# Fitting a nanobody to an acidic site on cobalt-precorrin 5A hydrolase

This site on an actinomycete cobalt-precorrin 5A hydrolase posed a mixed chemical problem. Acidic side chains, which are costly to strip of water, lay beside hydrophobic patches and a glycine-rich loop that offered mostly backbone. A binder had to cover the oily surface without leaving polar groups buried and unpaired.

Target sequence: MGDLVVGIGARDGVDPDTVLAAISAVVDDPTELHALATLERKATESSIAIAAAELGVPVLGFTADELSAVDVPTPSGRVAAEVGTPSVAEAAALLGAGGGDLLVRKRARNGVTVAVARNVW

Starting nanobody: QVQLQESGGGLVQAGGSLRLSCAASGRTLSTYPVGWFRQAPGKEREFVAAILLGSGVTYDADSVKGRFAISRDNAKNTVYLQMNSLKPEDTAVYYCAALEKIRGLRFPESYDYWGQGTQVTVSS

This is the structural model for those sequences.
Amino acid sequence: MGDLVVGIGARDGVDPDTVLAAISAVVDDPTELHALATLERKATESSIAIAAAELGVPVLGFTADELSAVDVPTPSGRVAAEVGTPSVAEAAALLGAGGGDLLVRKRARNGVTVAVARNVW
Amino acid sequence: QVQLQESGGGLVQAGGSLRLSCAASGRTLSTYPVGWFRQAPGKEREFVAAILLGSGVTYDADSVKGRFAISRDNAKNTVYLQMNSLKPEDTAVYYCAALEKIRGLRFPESYDYWGQGTQVTVSS
Repeated sequence: MGDLVVGIGARDGVDPDTVLAAISAVVDDPTELHALATLERKATESSIAIAAAELGVPVLGFTADELSAVDVPTPSGRVAAEVGTPSVAEAAALLGAGGGDLLVRKRARNGVTVAVARNVW
Repeated sequence: QVQLQESGGGLVQAGGSLRLSCAASGRTLSTYPVGWFRQAPGKEREFVAAILLGSGVTYDADSVKGRFAISRDNAKNTVYLQMNSLKPEDTAVYYCAALEKIRGLRFPESYDYWGQGTQVTVSS
């Protein structure tokens, strides 16, 4: 059973292979994956759904309001709202993990942003 | 600003079922998590389950996975905990709680609003 939640922000029209490439860049061992997490509307879109099916994990979809409610700490201890809006990828990763810690902060690649959190349940 | 009231507790034989309700009043909690916690005598309050009222995503403690199910009825501003296959070790006061900022769903100290609790007693 995997521990990692990958949060994803993606532009419309991104290929599933681009999503998979972004995930593989931050997760070495796909058996460690617990779930992908993203904005609710994106959770059923083909690129993320196909990537999740290839990885054998579910997609967790969250509302914009829920993602906005997540406290995403910065390295300096300041909240992300004070220094800018937290990314969908980081908020979704944390919320999917139940408010755990970020292991990998957002990384953008070819229209896909990913972040990784550890499931603390 | 929000009040939470648990109901549905009681005495039940091992192997039985109960359904707890958590009714909210004052404000609609459509975007915030609601969690269930329990506290047995002499023990710390422990996480049981949580639900995000907007997306419907749920979280379960390992000790209750497959036996308990959290659900919602947003029209009634109510969250439910269906408890099946009850064991004597499930005996506790059960509390519902809600929070406005999401920083840790399993920790009681993250929650801003608490109900009064409802007793569940499972006889062997």

Numbering is sequential along each chain, not by an antibody scheme. The nanobody's second binding loop, CDR2, initially lay against target F62, E66 and L95, while CDR3 reached from target A69 and D71 to G98 and W121.

All structures and changes in binding were predicted by computation, and none was measured. Each variant was built from and compared with the reference, the best design up to that point. Substitutions always refer to the binder.

## Y to I at position 32

Y32 in CDR1 made no steady contact with the target. Replacing it with isoleucine left predicted binding essentially unchanged. I32 found no lasting partner either, suggesting that the ring contributed little, and the starting design remained the reference.

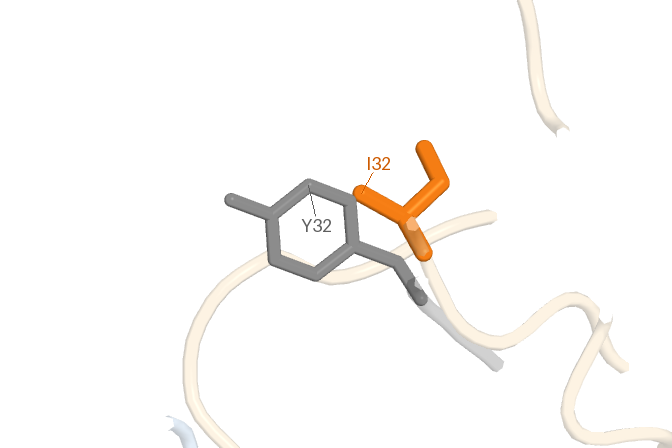
Y to I at position 32, with the old side chain gray and the new orange; target residues, blue in close-ups, were too distant to draw. Throughout, dashed lines are the polar contacts of just the one model drawn; some don't hold up in repeat predictions, and the text doesn't count them.

## G to H at position 54, V to M at position 57

In CDR2, the backbone of G54 hydrogen-bonded to target E66, and V57 rested against target F62. With both enlarged, predicted binding fell sharply. The model could not place this variant reliably, so crowding was only a possible explanation.

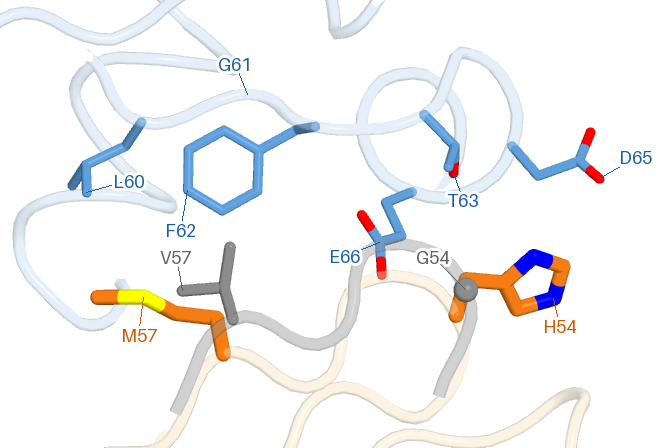
The substitutions to H54 and M57, with target F62, T63 and E66.

## G to Y at position 54

Here only G54, the backbone partner of target E66, was replaced. By the model, the variant was much less likely to bind. No dependable complex emerged, perhaps because tyrosine needs more room and allows fewer backbone conformations than glycine.

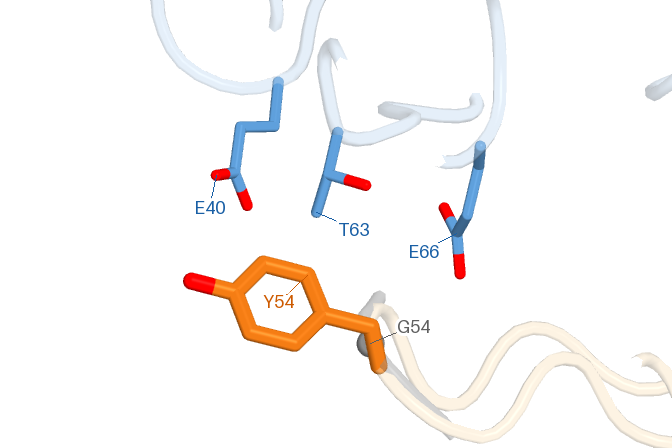
G to Y at position 54, with target E40, T63 and E66.

## Y to I at position 32, G to R at position 104

Y32 had no steady partner, and G104 in CDR3 only grazed target G98 and G99. Predicted binding improved, and both substitutions entered the reference.

R104 formed a backbone-to-backbone hydrogen bond with target G98, lay against G100 and made a salt bridge with D101. I32 still lacked steady contacts and had been neutral alone, so the gain probably came from arginine, whose long, positive side chain suited this loop's acidic end.

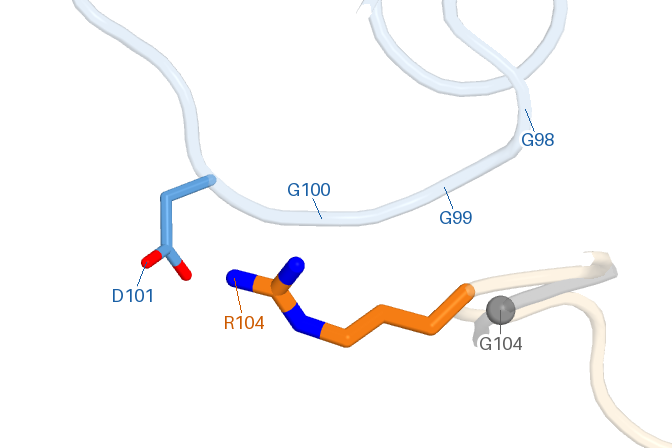
G to R at position 104, with target G98 through D101.

## L to D at position 52, V to R at position 57, Y to W at position 59

L52 touched target F62, E66 and L95, and V57 also met F62. Binder Y59 hydrogen-bonded to the target's L95 backbone and leaned on G98 and W121. The combination greatly reduced predicted binding and left the binder's placement uncertain. Putting two charges against a hydrophobic patch was a plausible cause, though tryptophan may have contributed.

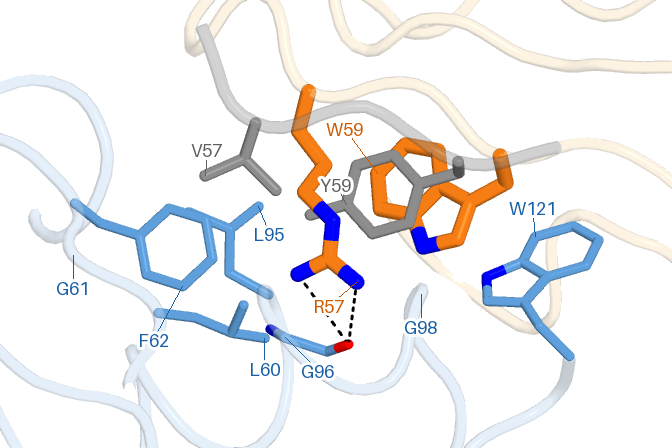
The substitutions to W59 and R57, with target F62, L95 and W121.

## T to S at position 31, Y to F at position 59, R to G at position 106

T31 touched target D65. Binder Y59 and R106 hydrogen-bonded to the backbones of target L95 and V120, respectively, and both contacted W121. Predicted binding stayed about level, so the reference was kept.

S31 still met target D65, F59 lay against G96 and W121, and G106 merely brushed W121. Both hydrogen bonds had gone, suggesting that they were dispensable or that their loss was offset.

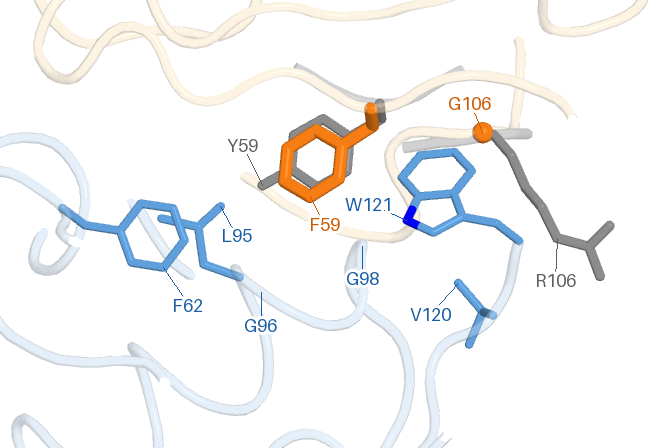
The substitutions to F59 and G106, with target L95, G96, V120 and W121.

## S to Y at position 55, R to T at position 104

S55 hydrogen-bonded to target E66 through backbone and side chain, while R104 engaged target G98, G100 and D101. The model rated this variant far less likely to bind and gave no trustworthy arrangement. Threonine could not form the salt bridge, and tyrosine probably fitted serine's niche poorly, but their effects were not separated.

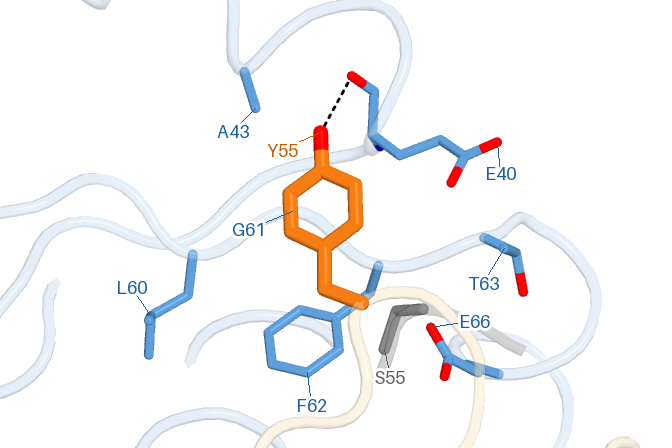
S to Y at position 55, with target F62, T63 and E66.

## G to E at position 54, S to D at position 55

Both original residues hydrogen-bonded to target E66. Making them acidic caused a large drop in predicted binding. New contacts could not be assigned, but repulsion from the E66 carboxylate was a reasonable inference.

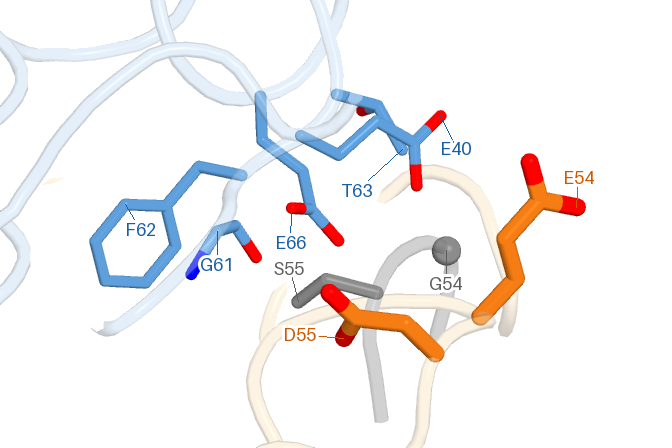
The substitutions to E54 and D55, laid onto the earlier design's pose, with target E40, T63 and E66.

## S to K at position 55, E to Q at position 100

S55 held target E66, whereas E100 in CDR3 scarcely reached target A69. Predicted binding was greatly reduced, with no clear bound position. Although lysine complemented the site's charge, it may have been unable to reproduce serine's short-range hydrogen bond.

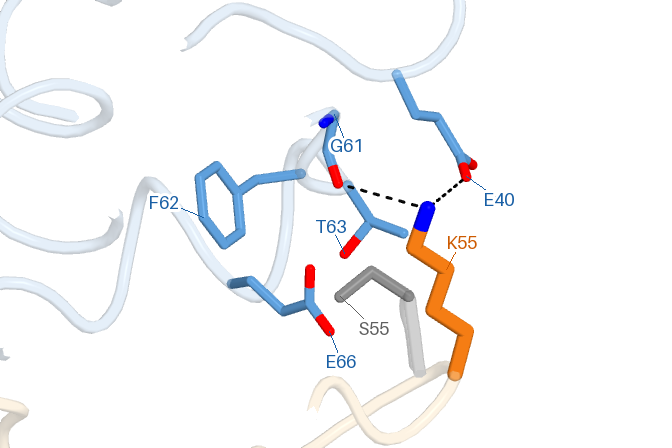
S to K at position 55, with target E40, T63 and E66.

## L to R at position 53, S to K at position 55, E to I at position 100

L53 and E100 lightly touched target E66 and A69, respectively, and S55 hydrogen-bonded to E66. This variant was also far less likely to bind, by the model, and its geometry was unresolved. Every variant lacking S55 had fared badly, which suggested a need for its small hydroxyl side chain, although it was never replaced alone.

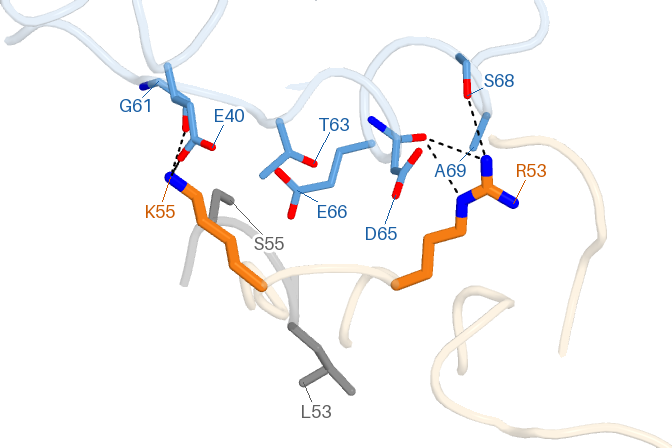
The substitutions to K55 and R53, with target D65, E66 and A69.

## F to N at position 107

F107 in CDR3 had no persistent target contact. Asparagine improved predicted binding and was carried forward. N107 had no steady partner either, so its contacts did not explain the gain.

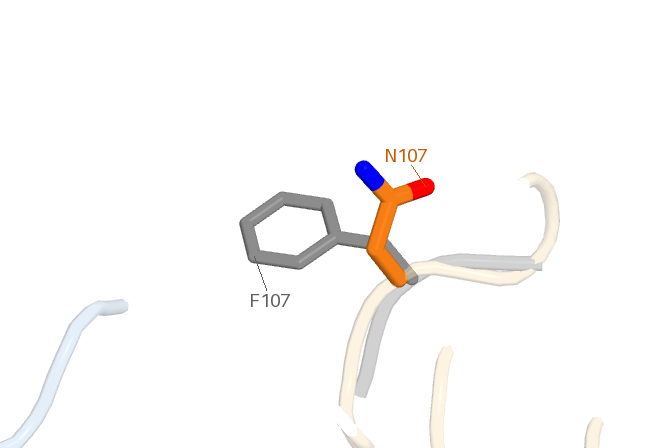
F to N at position 107, with no target residue near enough to draw.

## V to T at position 57, R to K at position 103, R to I at position 104

V57 met target F62, R103 skimmed D71, G98 and G99, and R104 touched G100 and paired with D101. A steep loss of predicted binding followed, without a reliable structure. Removing the salt bridge was a plausible contributor, though the other substitutions could have shared responsibility.

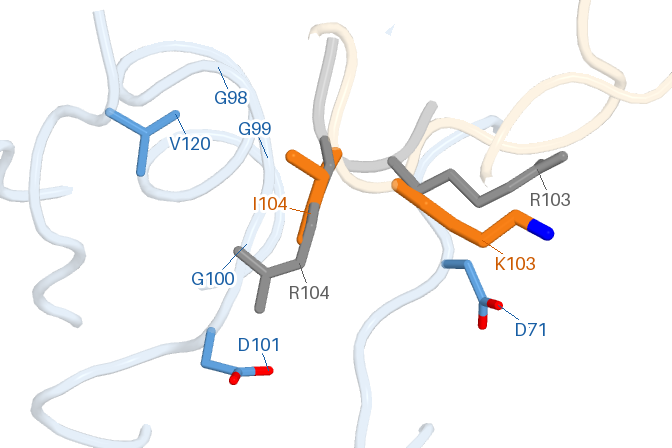
The substitutions to I104 and K103, with target D71 and G98 through D101.

## P to A at position 33, I to V at position 102, R to V at position 106

P33 in CDR1 had no steady contact. I102 paired its backbone with target A69 and D71 and nestled against A69, V70 and L95. R106 hydrogen-bonded to the backbone of target A97 and touched W121. Together, the substitutions greatly improved predicted binding, and all joined the reference.

V102 kept the backbone pairing and the contacts with target V70 and L95, while V106 covered hydrophobic V120 and W121. Elsewhere, binder I32 gained contacts with target E66 and A69, and Y59 with W121, while binder T31 lost D65 and framework F47 lost W121. Removing proline may have let CDR1 resettle, and compact valines may have fitted better, but no substitution could be credited individually.

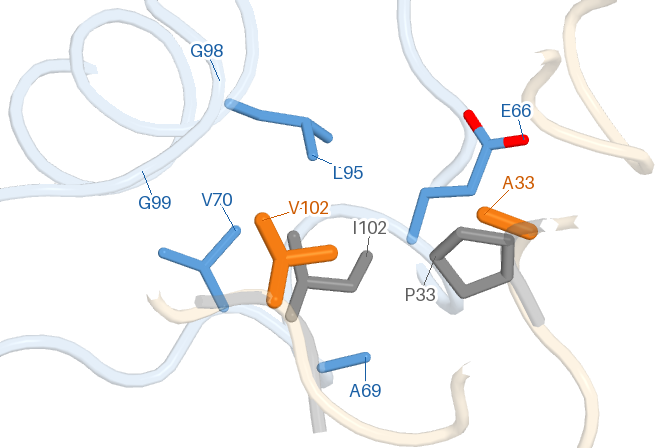
The substitutions to V102 and A33, with target E66, A69, V70 and L95.

## G to W at position 54

G54 still made its backbone hydrogen bond to target E66. Tryptophan reduced predicted binding and was not retained. W54 preserved the bond and added packing against E66, so lost contacts did not explain the result. Strain from replacing glycine would fit all the variants at this position.

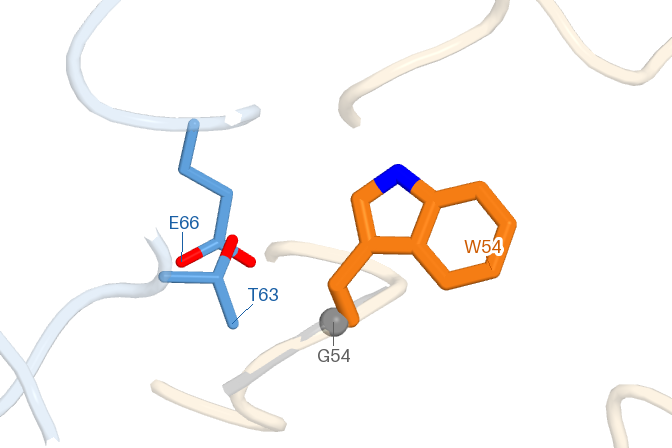
G to W at position 54, with target T63 and E66.

## Y to W at position 59, V to M at position 102, R to E at position 103

Y59 engaged target L95 and W121, and V102 paired with A69 and D71 while touching V70 and L95. R103 lay against target D71 and shared a backbone hydrogen bond with G100. Binding became less likely, by the model, and the reference stood.

W59 kept target W121 but lost the hydrogen bond to L95. M102 lost target V70 and D71 while reaching G98 and G99, and E103 kept only its backbone bond. Binder I32 and L52 also lost touch with target E66 and L95, respectively. Longer methionine may have displaced the loop, and target D71 may have repelled glutamate.

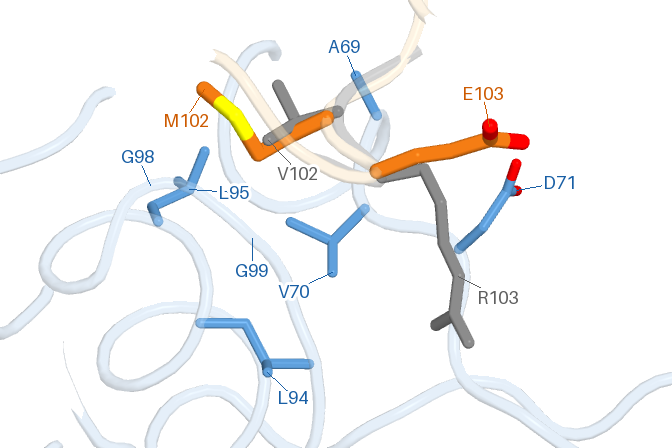
The substitutions to M102 and E103, with target A69, V70, D71 and L95.

## The final design and what the target favored

The best design carried I32, A33, V102, R104, V106 and N107. Its predicted binding was greatly improved over the start, and its interface was modelled with confidence.

Final sequence: QVQLQESGGGLVQAGGSLRLSCAASGRTLSTIAVGWFRQAPGKEREFVAAILLGSGVTYDADSVKGRFAISRDNAKNTVYLQMNSLKPEDTAVYYCAALEKVRRLVNPESYDYWGQGTQVTVSS

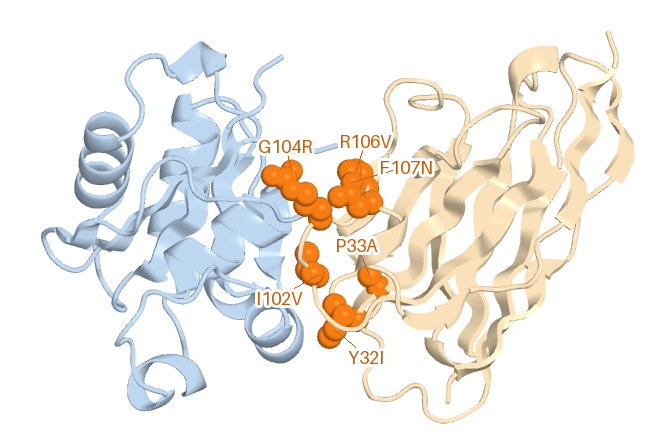
The final complex, with the target pale blue, the binder pale orange and side chains differing from the start as orange spheres.

In CDR2, the predictions favored glycine at 54 and serine at 55 for hydrogen bonding to target E66, hydrophobic residues at 52 and 57 over target F62, and tyrosine or possibly phenylalanine at 59. In CDR3, they favored backbone pairing through 102, 103 and 105, compact hydrophobic side chains at 102 and 106, and arginine at 104 facing target D101. Asparagine at 107 helped for reasons that remained unclear.

The predictions argued against bulk at 54. Less directly, because these substitutions came in combinations, they also disfavored large or charged residues at 55, charges over the target's F62 patch, and giving up the salt bridge from binder R104.